The binder covers a largely helical surface of the host-nuclease inhibitor protein Gam, where leucines, phenylalanines and methionines form a nonpolar patch bordered by histidines and charged residues. It is an 88-residue minibinder that lays its second helix across this patch, with its first helix alongside and its third reaching one edge.

Target sequence: MNAYYIQDRLEAQSWARHYQQIAREEKEAELADDMEKGLPQHLFESLCIDHLQRHGASKKAITRAFDDDVEFQERMAEHIRYMVETIAHHQVDIDSEA

Starting binder: SLEKDIKEFYKEKIAEAKQYLPPSNVIILVKLNAEFIIKLLEEKIAAAEKKAKKGSKEAKEIVKALKEEIKLVKKVVKEAVKELEKEV

Predicted structure:
């Protein structure tokens, strides 16, 4: 048996795993993009805004943060992206194990 | 009561989320949102503690109220997740 044949098979398997991982990451990104665009934006925002407003945080300060505070708006957008990416990763894992 | 209000809030938002997500994904959504809210409250606590060290009585009351709110959020979310896990 030619030792180069065995090594070539191992290298091909390594490349196949690499391309499979890229494909999974692309599916995750597409699903996360779709969720960020397609799920009602108010669901993510209301989970944050309504909770803070109901329970003793200054409603005026929270309203001002959402309307006028660019840093707060960016943090909220980053958190929403983190949430949809985490859900997308979980969903791709479930679909791959089915 | 504050606890009842928090329970009704999460019950309503969980019901809405289930229109778009399976229960296992709703669990993840609720946990991540709660972590974000708690982080925001902890930042407000840190700012208020700075004023309380300077003697502000109003800031001390704010710290106390926000710490209590965090405890209730953690309690309600844990219970809601436990109920959702029965559906998974």
């Amino acid at each position: 048996m030619n030792a180069y044949y065995i090594q070539d098979r191992l290298e091909a398997q390594s490349w196949a795993r690499h391309y499979q991982q890229i494909a999974r990451e692309e599916k995750e990104a597409e699903l996360a993009d779709d969720m960020e665009k397609g799920l009602p934006q108010h669901l993510f925002e209301s989970l944050c805004i309504d909770h803070l407003q109901r329970h003793g945080a200054s409603k005026k300060a929270i309203t001002r943060a959402f309307d006028d505070d660019v840093e707060f708006q960016e943090r909220m957008a980053e958190h929403i992206r983190y949430m949809v990416e985490t859900i997308a990763h979980h969903q791709v894992d479930i679909d791959s194990e089915a | 009561s504050l606890e009842k209000d928090i329970k009704e809030f999460y019950k309503e938002k969980i019901a809405e989320a289930k229109q778009y997500l399976p229960p296992s994904n709703v669990i993840i959504l609720v946990k991540l949102n709660a972590e974000f809210i708690i982080k925001l409250l902890e930042e407000k606590i840190a700012a208020a503690e700075k004023k309380a060290k300077k003697g502000s009585k109003e800031a001390k009351e704010i710290v106390k109220a926000l710490k209590e709110e965090i405890k209730l959020v953690k309690k309600v979310v844990k219970e809601a997740v436990k109920e959702l896990e029965k559906e998974v």

All structures and binding effects here are computed rather than measured, and may be mistaken. Each round makes one swap in the incumbent, the best design so far.

## Round 1: Position 37

Tyrosine in place of Ile37 produces weaker predicted binding. The isoleucine, on helix 2, fits against Gam's Cys48, His51 and Leu52, whereas the tyrosine variant cannot be placed reliably on the target. The ring may be too bulky for this site. The starting design stays.

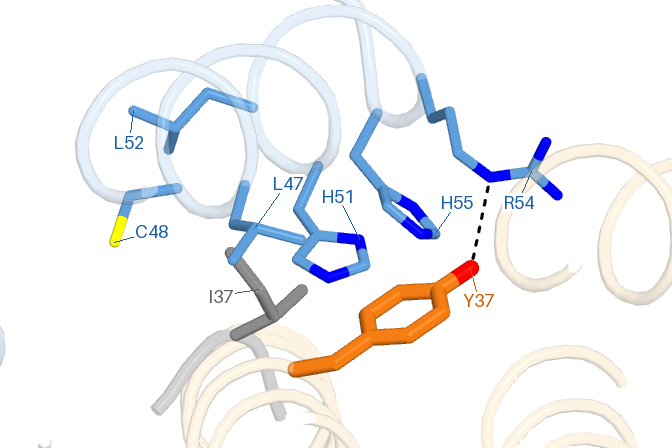
Tyrosine (orange) in place of Ile37 (gray), with target residues in blue, including Cys48, His51 and Leu52. Throughout, dashed lines are the polar contacts of just the one model drawn; the discussion ignores those that don't recur across predictions.

## Round 2: Position 2

With isoleucine in place of Leu2, predicted affinity stays about level with the incumbent's. The leucine, at the start of helix 1, rests on Gam's His55, while isoleucine finds no lasting partner. That contact appears dispensable, but the swap is not adopted.

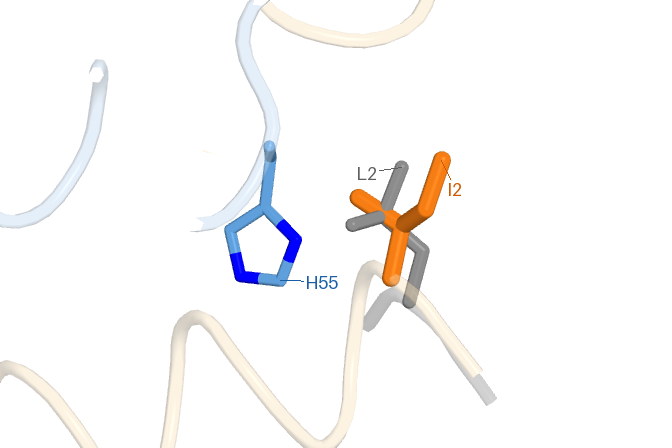
Isoleucine in place of Leu2, with Gam's His55.

## Round 3: Position 33

With glycine in place of Asn33, modelled engagement of the target intensifies greatly. The asparagine presses on Gam's Leu47, while glycine only grazes that residue and Gam's Cys48, His79 and Met83. Nearby, binder Leu29 gains target Met83 and binder Phe36 gains target Ile49, although helix 1 loses some packing. Burying an amide without hydrogen-bond partners is costly, so removing it plausibly lets helix 2 settle onto the nonpolar patch. This variant becomes the incumbent.

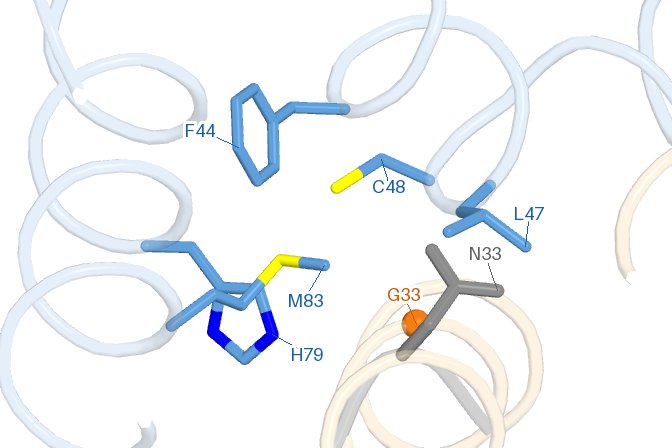
Glycine in place of Asn33, with Gam's Leu47, Cys48, His79 and Met83.

## Round 4: Position 36

In this binder, isoleucine in place of Phe36 sharply reduces predicted binding. The ring reaches from helix 2 to Gam's Cys48, Ile49, Phe72, Arg75, Met76 and His79, and without it no dependable bound arrangement emerges. A shorter, branched side chain probably cannot span this pocket, despite being hydrophobic. Phe36 stays.

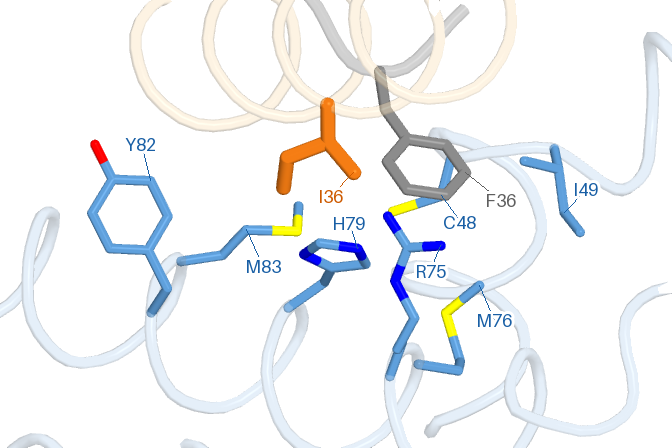
Isoleucine in place of Phe36, with Gam's Cys48, Met76 and His79.

## Round 5: Position 44

What asparagine in place of Lys44 produces is tighter predicted binding. Both side chains lie against Gam's loop residue Ser58, so the benefit may be indirect. Binder Leu40 and Leu66 now reach target Ile62 and Ala57 respectively, and binder Asp5 hydrogen-bonds to target His55. The swap is carried forward.

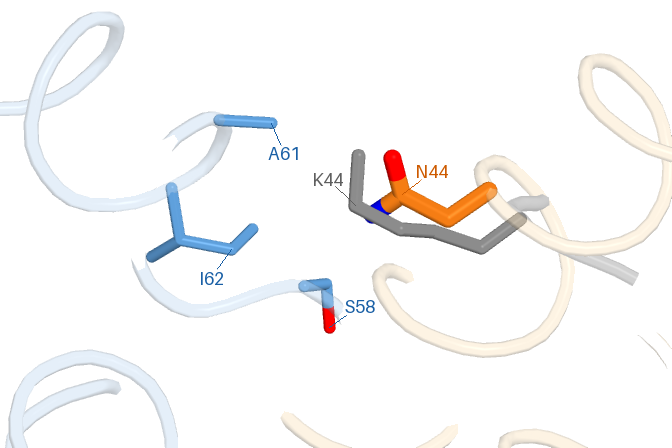
Asparagine in place of Lys44, with Gam's Ser58, Ala61 and Ile62.

## Round 6: Position 40

With valine in place of Leu40, computed affinity rises above the incumbent's. Valine keeps Gam's Leu52 and Phe72 but releases its Ile62. Binder Ile37 gains target His51, and binder Glu69 meets the target loop at Gly56, hydrogen-bonding to that loop's backbone at Ala57. A shorter side chain on helix 2 may let these neighbours approach. Valine is kept.

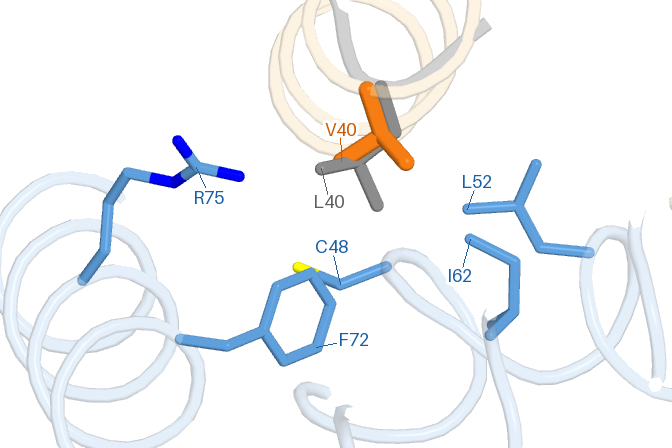
Valine in place of Leu40, with Gam's Leu52, Ile62 and Phe72.

## Round 7: Position 66

With phenylalanine in place of Leu66, predicted engagement wanes. The leucine, on helix 3, touches Gam's Ala57, and the ring extends to Gam's Ser58 as well. However, binder Glu69 loses its packing and hydrogen bond on that loop, suggesting that the added bulk displaces a more useful interaction. Leu66 stays.

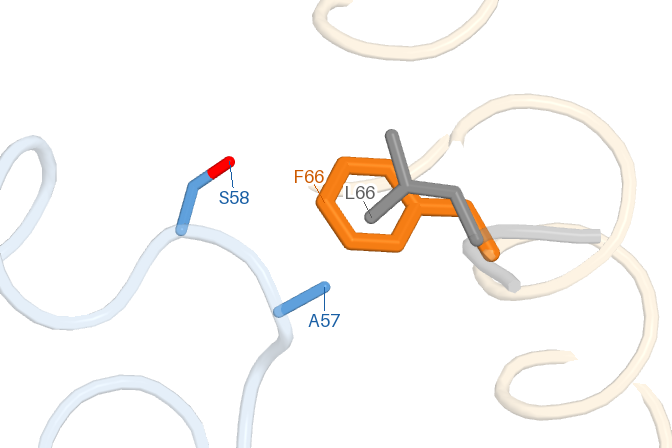
Phenylalanine in place of Leu66, with Gam's Ala57 and Ser58.

## Round 8: Position 25

Histidine in place of Asn25 boosts modelled binding. Early in helix 2, both residues lean on Gam's Ile87 and hydrogen-bond to its Gln91, but histidine also meets target His90. The imidazole ring seems to add packing surface while preserving the polar link. The variant takes over as incumbent.

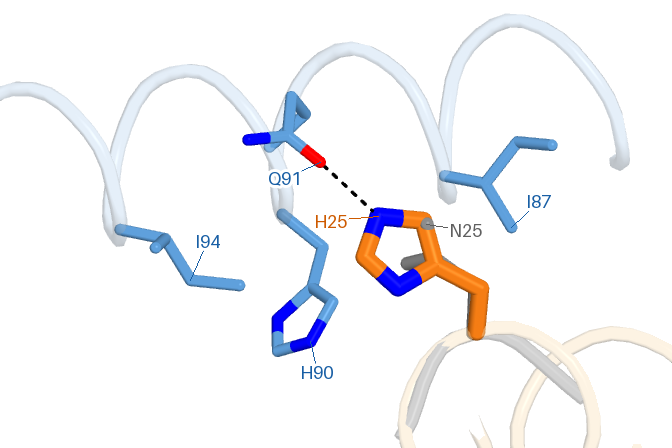
Histidine in place of Asn25, with Gam's Ile87, His90 and Gln91.

## Round 9: Position 16

Alanine in place of Glu16 leaves predicted binding essentially unaltered. The glutamate on helix 1 lies against Gam's Leu43, which alanine scarcely reaches. With no salt bridge to the target at stake, there is probably little to lose. The incumbent stands.

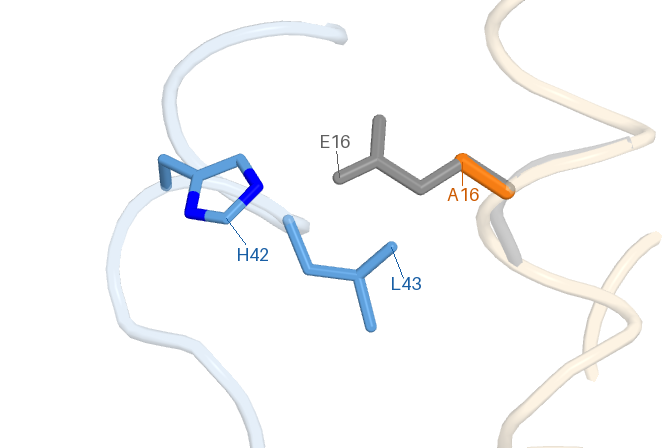
Alanine in place of Glu16, with Gam's His42 and Leu43.

## Round 10: Position 30

With leucine in place of Val30, affinity is expected to stay roughly level. Either side chain on helix 2 only brushes Gam's Leu47, so the extra carbon apparently finds little target surface to cover. Val30 is retained.

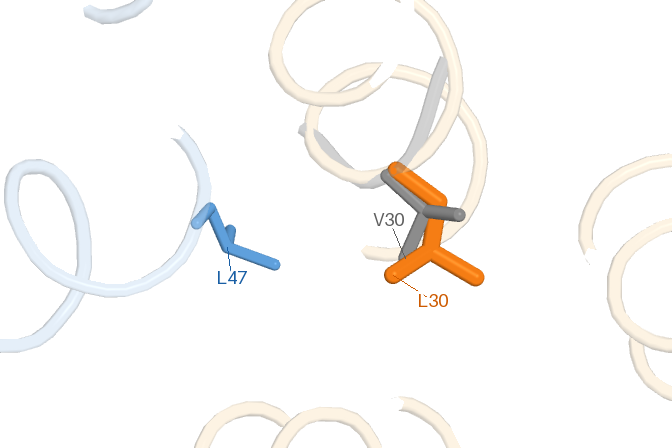
Leucine in place of Val30, with Gam's Leu47.

## Round 11: Position 17

With serine in place of Ala17, computed engagement persists much as before. Alanine on helix 1 skims Gam's Leu43, and serine also skims its Leu47. Neither leucine side chain can hydrogen-bond to a hydroxyl, which may explain the lack of gain. Ala17 stays.

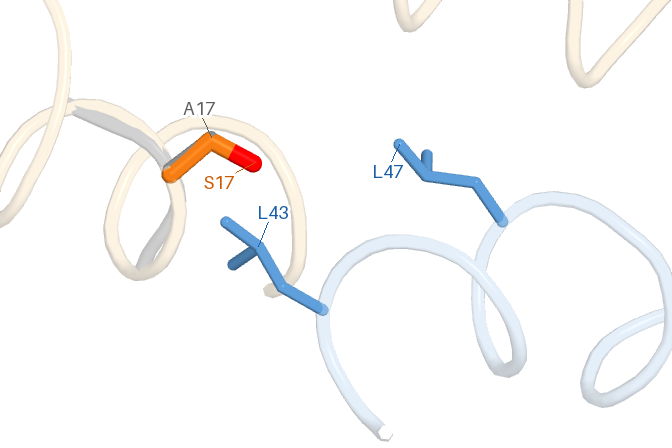
Serine in place of Ala17, with Gam's Leu43 and Leu47.

## Round 12: Position 44

In this binder, alanine in place of Asn44 reduces predicted binding. The asparagine by now makes only glancing contact with Gam's Ser58 and Ile62, and alanine only with the latter. Far away, binder Ser24 loses its hydrogen bond to target His90. The local contacts do not explain the result. Asn44 remains.

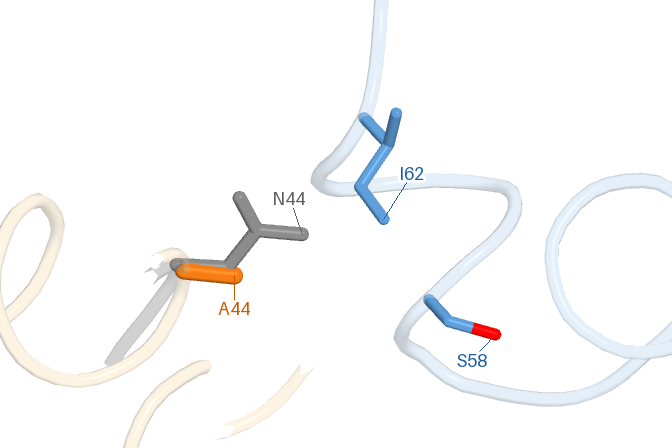
Alanine in place of Asn44, with Gam's Ser58 and Ile62.

## Round 13: Position 37

What lysine in place of Ile37 produces is weaker modelled binding. Isoleucine sits against Gam's His51 and Leu52. Lysine hydrogen-bonds to that histidine and lies along Gam's Cys48, Ile49 and Asp50, but the binder shifts, and its Asp5, Ile6 and Phe9 lose former contacts. Taken with the tyrosine result, this suggests a site suited to a compact nonpolar side chain. Ile37 stays.

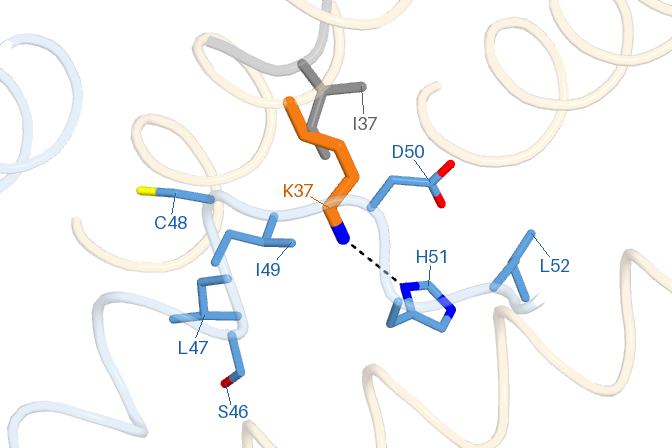
Lysine in place of Ile37, with Gam's Cys48, Asp50, His51 and Leu52.

## Round 14: Position 29

With tryptophan in place of Leu29, predicted affinity remains near the incumbent's. Both reach from helix 2 to Gam's Phe44 and Met83, but the indole trades target Ile87 for target Leu43 and Leu47. Binder His25 also slips off target His90. Gains and losses may cancel, and leucine is retained.

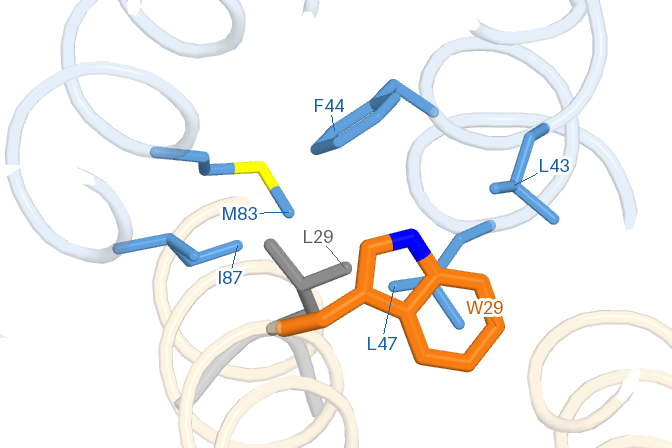
Tryptophan in place of Leu29, with Gam's Leu43, Phe44, Leu47, Met83 and Ile87.

## Round 15: Position 28

With serine in place of Ile28, modelled engagement weakens. The isoleucine on helix 2 covers Gam's Thr86, Ile87 and His90. Serine offers just a hydrogen bond to that histidine, while binder Ser24 loses its own. The new bond apparently cannot repay the lost nonpolar packing, and the swap is dropped.

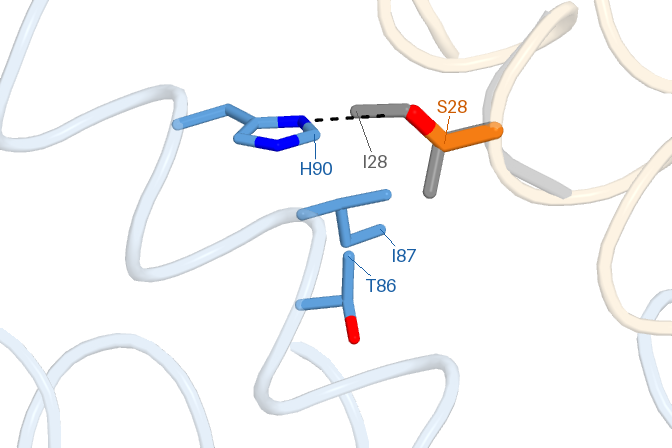
Serine in place of Ile28, with Gam's Thr86, Ile87 and His90.

## Round 16: Position 40

Serine in place of Val40 does not appreciably alter predicted binding. Valine's contacts with Gam's Leu52 and Phe72 become faint with serine. Since valine outperforms leucine and serine matches valine, small size may matter more here than hydrophobicity. Valine stays.

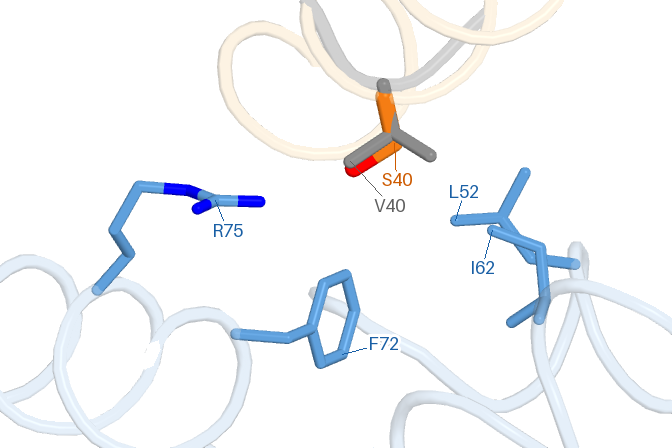
Serine in place of Val40, with Gam's Leu52, Ile62 and Phe72.

## Round 17: Position 13

Glutamate in place of Lys13 produces little change in computed binding. The lysine on helix 1 forms a salt bridge with Gam's Asp50 but sits near its positive Arg54. Glutamate still touches target Leu47, loses the bridge and faces a like charge in target Asp50. Lysine's mixed surroundings may explain why reversing the charge costs so little. The incumbent stands.

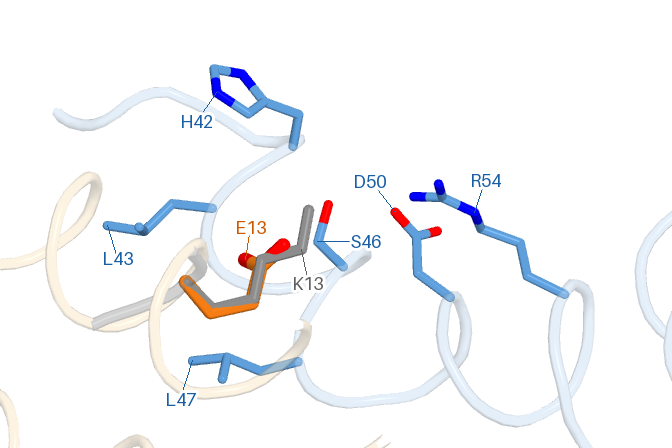
Glutamate in place of Lys13, with Gam's Leu47, Asp50 and Arg54.

## What Gam wants from a binder

The best design carries His25, Gly33, Val40 and Asn44, and is predicted to bind far better than the start.

Final binder: SLEKDIKEFYKEKIAEAKQYLPPSHVIILVKLGAEFIIKVLEENIAAAEKKAKKGSKEAKEIVKALKEEIKLVKKVVKEAVKELEKEV

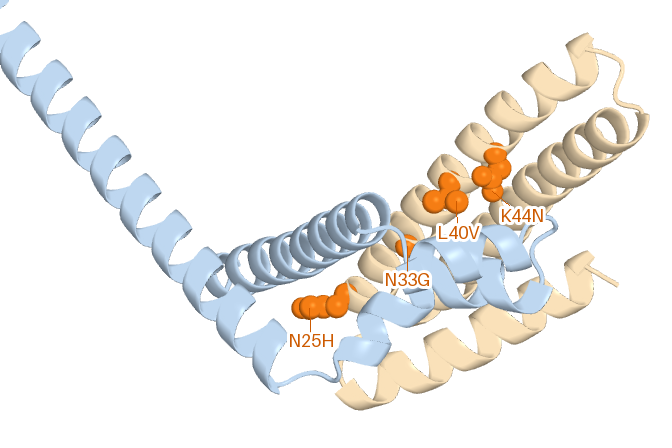
The final complex, with Gam pale blue, the binder pale orange and the side chains changed from the start as orange spheres.

The predictions favor an interface carried by the binder's second helix: an aromatic ring at 36, a compact hydrophobe at 37 and nonpolar bulk at 28. Binder Leu32, never varied, also covers Gam's Tyr82, Met83 and Thr86, while binder position 29 accepts leucine or tryptophan. Among these anchors, small residues are favored, above all glycine at 33, with valine or serine at 40. Toward the helix ends, histidine at 25 combines packing with a hydrogen bond, and asparagine at 44 does better than lysine or alanine.

The swaps tried on helix 1 make little predicted difference. The changes to avoid, by these predictions, are trading the ring at 36 for isoleucine, shrinking 28 to serine, putting tyrosine or lysine at 37, and setting phenylalanine at 66 beside the target loop that binder Glu69 holds.